# Side-chain swaps in a nanobody against a Weissella confusa flavodoxin domain-containing protein

The target is a flavodoxin domain-containing protein from Weissella confusa.

Target sequence: MSAVIIYDTKYGHTATYANWIADELHISKYRLDEIGALDLSTYDTIIFGGPIFNGRIKIANLINSELANLNACEIIFFSVGLHPIDRDYFSSICTQNFDYPAQQRVHFYQLQGAVNPENLNGGIG

Starting nanobody, numbered sequentially: QVQLVESGGGLVQPGRSLRLSCAASGYTISSAAMAWYRQAPGKQRELVASIYGNGNTDYADSVKGRFTISRDNGKNTVYLQMNSLKPEDTAVYYCNVTYRDYWGQGTQVTVSS

Predicted starting complex, target first:
Amino acid sequence: MSAVIIYDTKYGHTATYANWIADELHISKYRLDEIGALDLSTYDTIIFGGPIFNGRIKIANLINSELANLNACEIIFFSVGLHPIDRDYFSSICTQNFDYPAQQRVHFYQLQGAVNPENLNGGIG
Amino acid sequence: QVQLVESGGGLVQPGRSLRLSCAASGYTISSAAMAWYRQAPGKQRELVASIYGNGNTDYADSVKGRFTISRDNGKNTVYLQMNSLKPEDTAVYYCNVTYRDYWGQGTQVTVSS
């Protein structure tokens, strides 16, 4: 089983989760600006991560772009927020950012944000 | 193989209009984030306009109100309608799939009296 992580990060919280998942699963991770011409269709599972900022999910643009070209992949999206947000509000944000095919095929998760930065050595707990 | 082919450039007088096209093959653009960039001689390539899968668009301040990006999914093609052209718009215009290394060869737009 092959998997890859593609992530966007604004304040480091998504990168911290991406690092943990990549280390635990022994898989590659790429920032959104690093994917170039990488052939995503070769993976069984693609894990996308990104923050929600002002109701926008920047990495959703890539997911929407790629979905029609990724017919056999399991697709996961996670967001990281400091506060849990209401499930209906999160659903509304996903509806606004992901097109209908993505809404039907992507597995969406909210992860609780990074722990207190003052207590972290090099980033995250 | 992904291929983007730009067309519609040319030499025009200030104040005139052009419509650029970007035809894609080997990649379905129906929900893609697509962008137009331009590069003038001796300058860095700059973002001009973006269109997202949900239909939202963004524009560089220098072109707002004059340029319109749009898409025809049936033709797998993205357009840039350029109105009220100025000499400062002179550049090679490139189409791109956002966050991917898929670029066309460009089409020259020259605005000159």

All structures and binding outcomes here are computed, not measured.

## Round 1: leucine in place of Asp101

Binder Asp101, in CDR3, rests against target Gly36 and shares a backbone hydrogen bond with it. With leucine in place, the binder is predicted to bind less well. No reliable pose emerges. Leucine could make the same backbone bond, so aspartate's size or polarity probably matters.

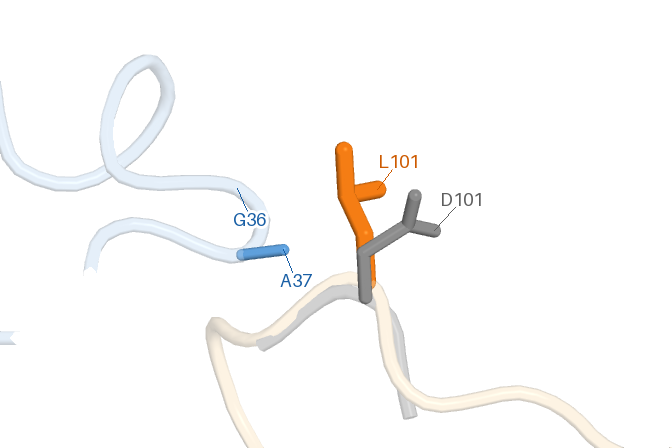
Leucine in place of Asp101 near target Gly36 and Ala37, with the old side chain gray, the new one orange and target residues blue. Here and below, any dashes link polar atoms that lie close in one sampled model; the text follows the consensus of the predictions, so the two can differ.

## Round 2: asparagine in place of Ala32

Binder Ala32, in CDR1, lies against Ser65 on a target helix. The asparagine variant is expected to bind less tightly than the working design. Its placement is uncertain, and there may be little room beyond a methyl group.

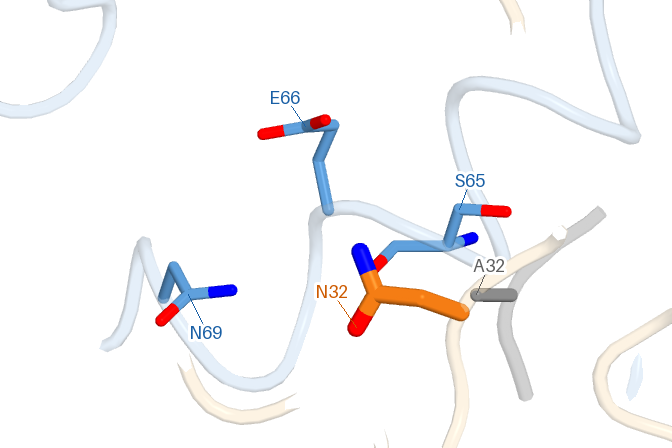
Asparagine in place of Ala32, beside target Ser65, Glu66 and Asn69.

## Round 3: glutamate in place of Thr98

Binder Thr98, in CDR3, has no lasting contact with the target. After the swap, the modelled binder holds on more tightly, and this becomes the working design.

Glu98 makes no steady contact either, so the effect is presumably indirect. Binder Ser31 trades a hydrogen bond with target Asp99 for bonds to the backbone of target Asn64 and Ser65. Binder Tyr27 and Ala32 lose their hold on Ser65.

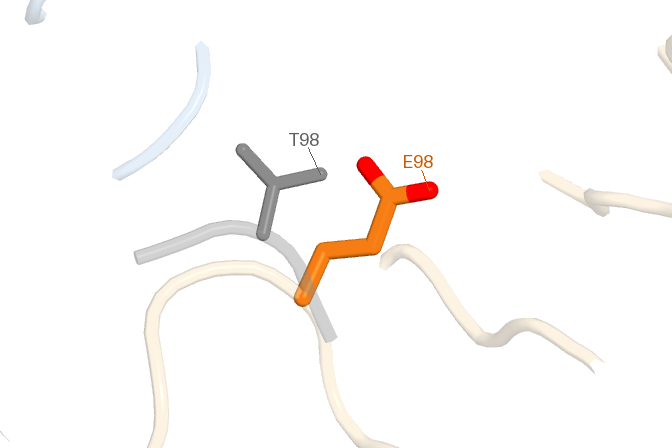
Glutamate in place of Thr98, with no target residue near enough to draw.

## Round 4: aspartate in place of Thr28

The backbone of binder Thr28, in CDR1, hydrogen-bonds to Asn69 in a target loop. Relative to the working design, aspartate makes the predicted interaction stronger, and it is kept. Asp28 retains that bond and also nestles against target Ala68, which may steady CDR1.

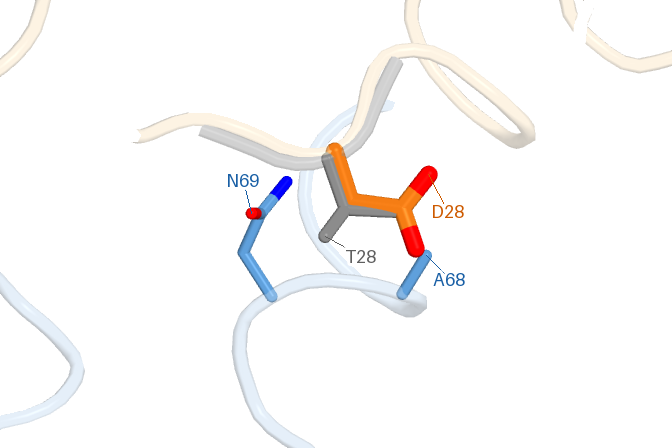
Aspartate in place of Thr28, beside target Ala68 and Asn69.

## Round 5: phenylalanine in place of Tyr27, glutamine in place of Tyr102

Binder Tyr27 lies against target Glu66 and Asn69 and hydrogen-bonds to Glu66, while binder Tyr102, in CDR3, rests on target Ala37. Predicted binding with both swaps worsens sharply, and no dependable pose remains. Losing the hydroxyl at 27, the ring at 102, or both could be responsible.

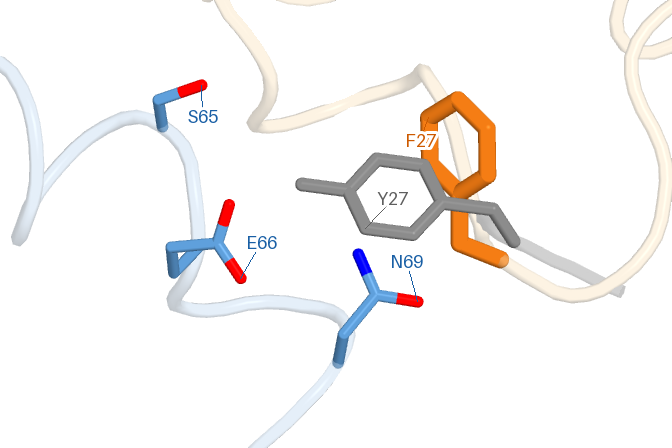
Phenylalanine in place of Tyr27, overlaid on the earlier pose near target Ser65, Glu66 and Asn69.

## Round 6: leucine in place of Tyr27

This swap alone replaces the binder ring that contacts target Glu66 and Asn69. Where it is made, computed affinity falls steeply. The binder cannot be placed with confidence. Leucine probably lacks the broad, flat surface needed to cover these residues.

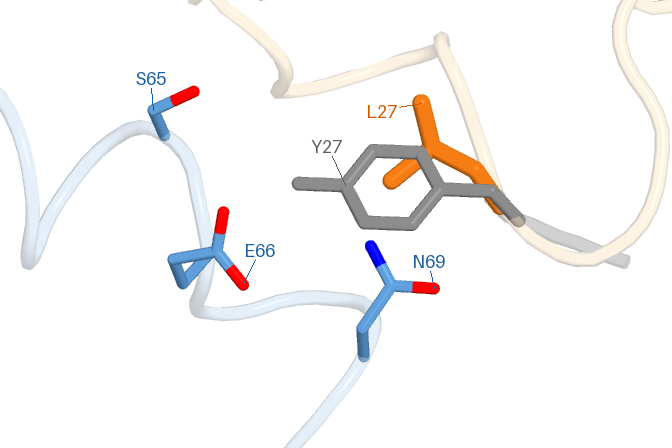
Leucine in place of Tyr27, overlaid on the earlier pose near target Ser65, Glu66 and Asn69.

## Round 7: tryptophan in place of Tyr27, phenylalanine in place of Tyr102

The binder's tyrosines contact target Glu66 and Asn69 (from 27) and Ala37 (from 102). With both swaps in place, the binder is predicted to bind better, and the pair enters the working design.

Trp27 covers the same residues without the hydrogen bond to Glu66, so that bond appears dispensable. Phe102 stays on Ala37, whose methyl group may suit a nonpolar ring. This round cannot apportion the gain.

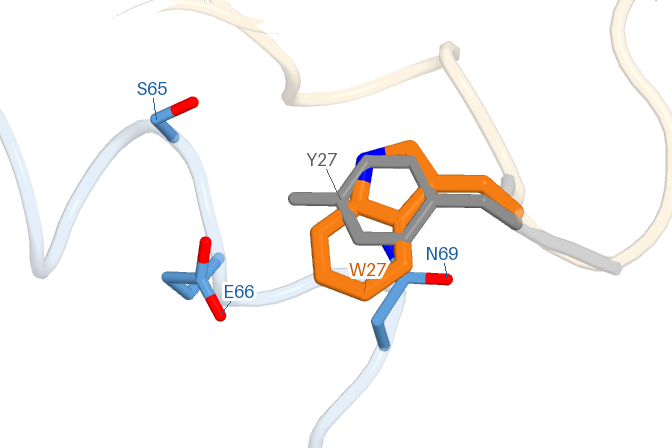
Tryptophan in place of Tyr27, beside target Ser65, Glu66 and Asn69.

## Round 8: tryptophan in place of Phe102

Binder Phe102 sits on target Ala37. The tryptophan variant is expected to bind less tightly than the working design.

Trp102 leaves Ala37 and only grazes target Gly36. Binder Tyr99 gains contact with target Ile35, but binder Asp28 comes off target Ala68, and binder Ser31 loses its bonds to the backbone of target Ser65 and Ala68. The larger ring seems to fit poorly, unsettling CDR1.

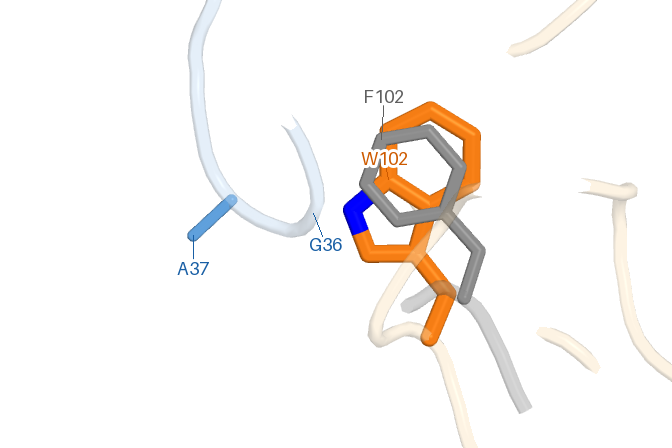
Tryptophan in place of Phe102, beside target Gly36 and Ala37.

## Round 9: serine in place of Asp28, aspartate in place of Ser31

Binder Asp28 contacts target Ala68 and Asn69. Binder Ser31 also touches Ala68 and hydrogen-bonds to the backbone there and at target Ser65. After both swaps, the modelled binder holds on far more loosely.

Ser28 keeps only the backbone bond to Asn69, Asp31 merely brushes target Asn64 and Ser65, and binder Tyr99 leaves target Asn61. A carboxylate cannot donate hydrogen bonds as a hydroxyl does, which may explain part of the loss.

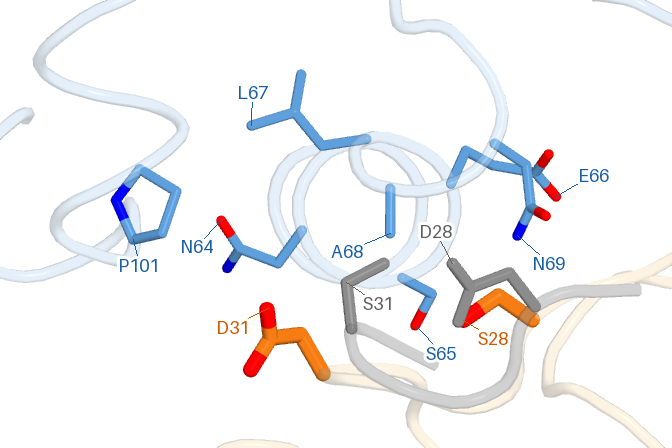
Serine in place of Asp28 and aspartate in place of Ser31, near target Asn64 through Asn69.

## Round 10: tyrosine in place of Phe102

This swap restores a hydroxyl to the binder ring resting on target Ala37. Relative to the working design, it makes the predicted interaction much weaker.

Tyr102 still touches Ala37, yet binder Ser31 loses its bonds to target Ser65 and Ala68. The contacts do not explain this distant effect. The comparison does isolate a benefit of Phe102 alongside Trp27, while tryptophan's own benefit remains unestablished.

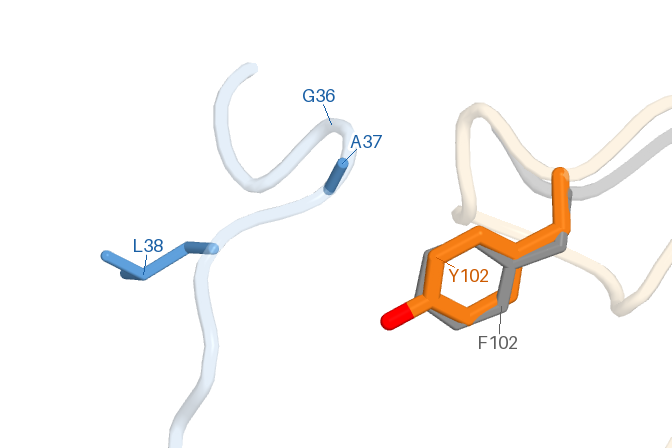
Tyrosine in place of Phe102, beside target Gly36, Ala37 and Leu38.

## Round 11: methionine in place of Ala32

Binder Ala32 now only skims target Ser65. Predicted binding with methionine worsens greatly.

Met32 reaches target Glu66 and the pose shifts. Binder Trp27 abandons target Glu66 and Asn69 for Ala37, which binder Val2 also meets, and binder Asp28 leaves target Ala68. As with asparagine, extra bulk seems hard to accommodate.

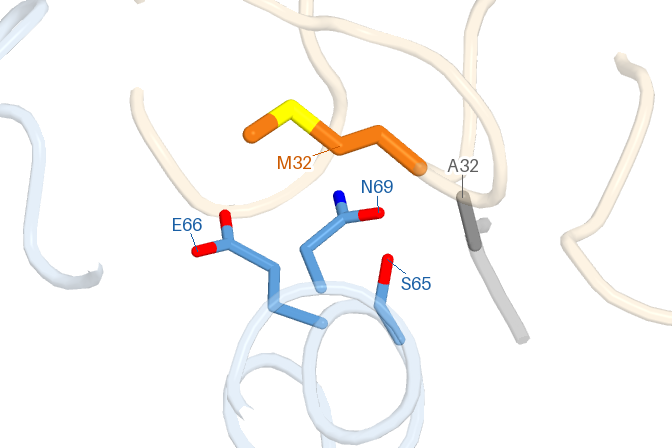
Methionine in place of Ala32, near target Ser65, Glu66 and Asn69.

## Round 12: threonine in place of Ser31, aspartate in place of Tyr52

Binder Ser31 bonds to the target backbone at Ser65 and Ala68, while binder Tyr52, in CDR2, has no persistent contact. Where both swaps are made, computed affinity is roughly preserved, and the working design stays unchanged.

Thr31 keeps serine's contacts and adds a bond to the backbone of target Asn64, and Asp52 makes no steady contact. Retaining the hydroxyl at 31 probably explains the tolerance.

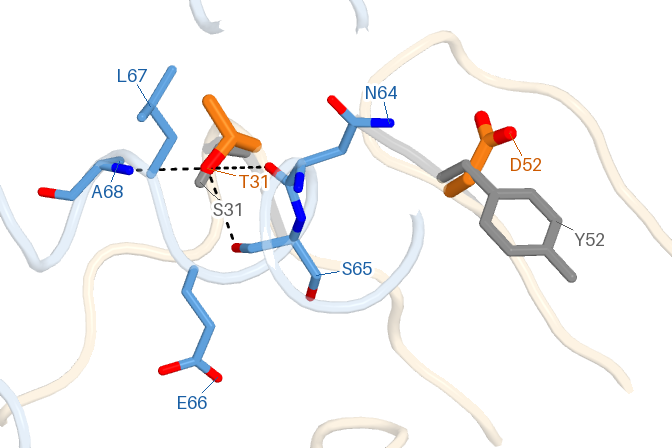
Threonine in place of Ser31 and aspartate in place of Tyr52, with target Asn64 through Ala68.

## Round 13: valine in place of Tyr99, asparagine in place of Arg100

In CDR3, binder Tyr99 lies against target Asn61 and Leu62. Binder Arg100 touches target Ile35, hydrogen-bonds to the backbone of target Gly36 and Leu38, and forms a salt bridge with target Glu66. With both swaps in place, the binder is predicted to bind far worse.

No credible pose is found. Valine lacks the ring and asparagine lacks arginine's reach and charge, so either could be the cause.

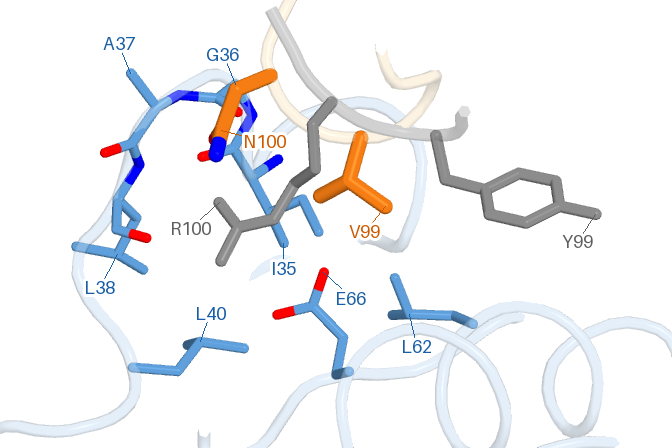
Valine in place of Tyr99 and asparagine in place of Arg100, overlaid on the earlier pose near target Ile35, Gly36, Leu38, Leu62 and Glu66.

## Round 14: asparagine in place of Ser31, valine in place of Ala32

Binder Ser31 bonds to target Ser65 and Ala68, and binder Ala32 lightly touches Ser65. This variant is expected to bind less tightly than the working design.

Asn31 loses those bonds and only grazes Ser65, Val32 brushes target Ser65 and Asn69, and binder Asp28 leaves Ala68. The missing hydroxyl, the added bulk or both may hold CDR1 away.

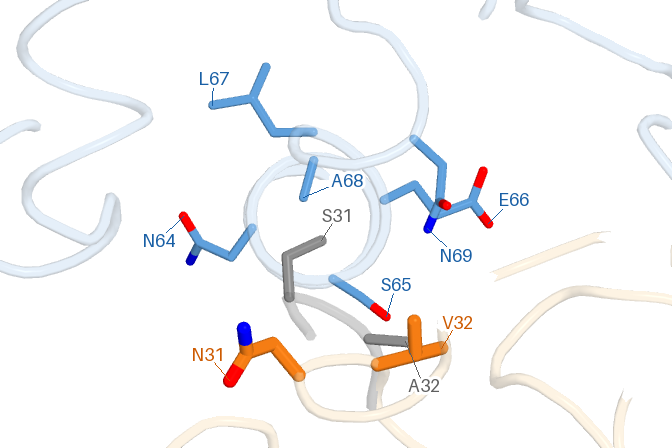
Asparagine in place of Ser31 and valine in place of Ala32, near target Asn64 through Asn69.

## Round 15: glycine in place of Asp28

Binder Asp28 rests on target Ala68, with its backbone bonded to target Asn69. After the swap, the modelled binder holds on much more loosely.

The backbone bond survives, but the Ala68 contact disappears, as do binder Ser31's bonds to the target. Having no side chain and more flexibility, glycine probably loosens CDR1.

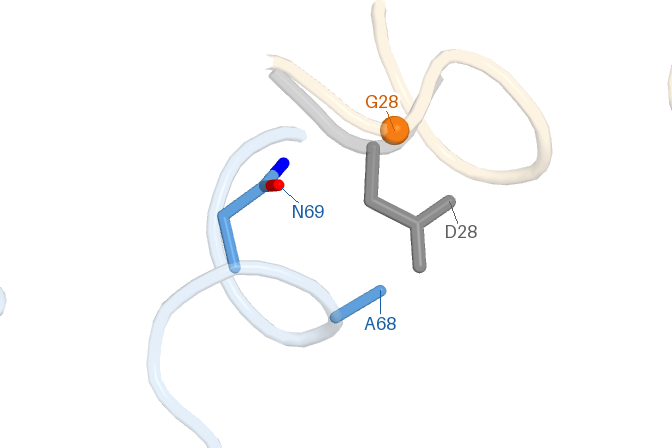
Glycine in place of Asp28, beside target Ala68 and Asn69.

## Round 16: threonine in place of Ala33, glutamate in place of Tyr99

The backbone of binder Ala33, in CDR1, hydrogen-bonds to target Ser65, and binder Tyr99 covers target Asn61 and Leu62. Relative to the working design, the pair makes the predicted interaction far weaker.

The pose is unresolved. Threonine may crowd the helix, or glutamate's charge may sit badly against Leu62.

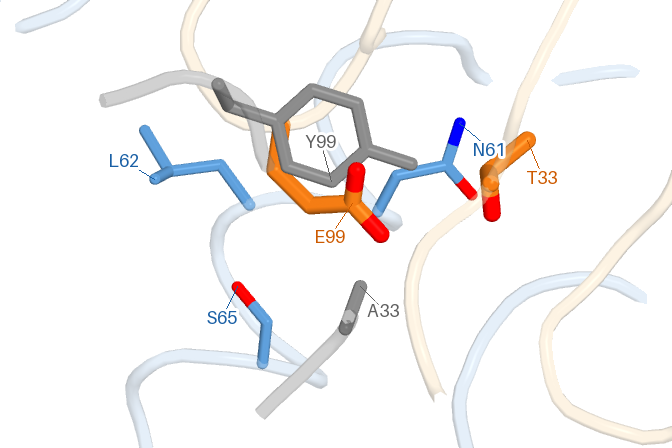
Threonine in place of Ala33 and glutamate in place of Tyr99, near target Asn61, Leu62 and Ser65.

## The resulting design

The best design is that of round 7, carrying Trp27, Asp28, Glu98 and Phe102. It is predicted to bind far better than the start, with moderate confidence in the modelled interface.

Final sequence: QVQLVESGGGLVQPGRSLRLSCAASGWDISSAAMAWYRQAPGKQRELVASIYGNGNTDYADSVKGRFTISRDNGKNTVYLQMNSLKPEDTAVYYCNVEYRDFWGQGTQVTVSS

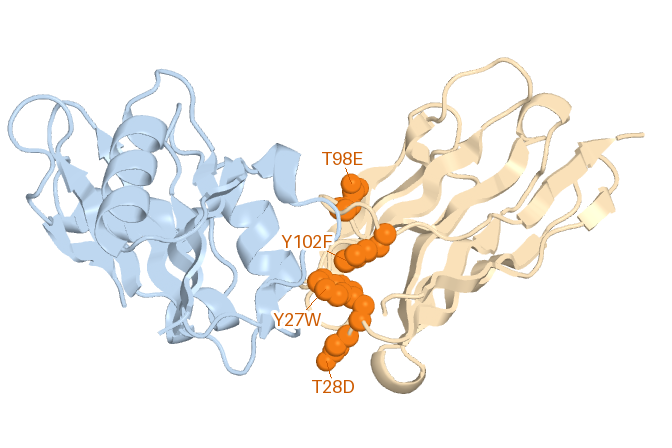
The final complex, with the target pale blue, the binder pale orange and side chains that differ from the start as orange spheres.

## What this target wants from a binder

In CDR1, the predictions favor tryptophan or tyrosine at 27 over target Glu66 and Asn69, and aspartate at 28 against target Ala68. Position 31 appears to need serine or threonine to bond with the target backbone, and alanine suits 32 and 33 beside target Ser65. In CDR2, binder Asn54 bonds to target Asp99 but is untested.

In CDR3, the predictions favor Glu98, probably acting indirectly, Asp101 at target Gly36, and Phe102 on target Ala37. They support keeping Tyr99 against the target helix and Arg100 paired with target Glu66, although neither is changed alone.

The swaps predicted to be best avoided are leucine at 27 or 101, glycine at 28, added bulk at 32, and tyrosine or tryptophan in place of Phe102.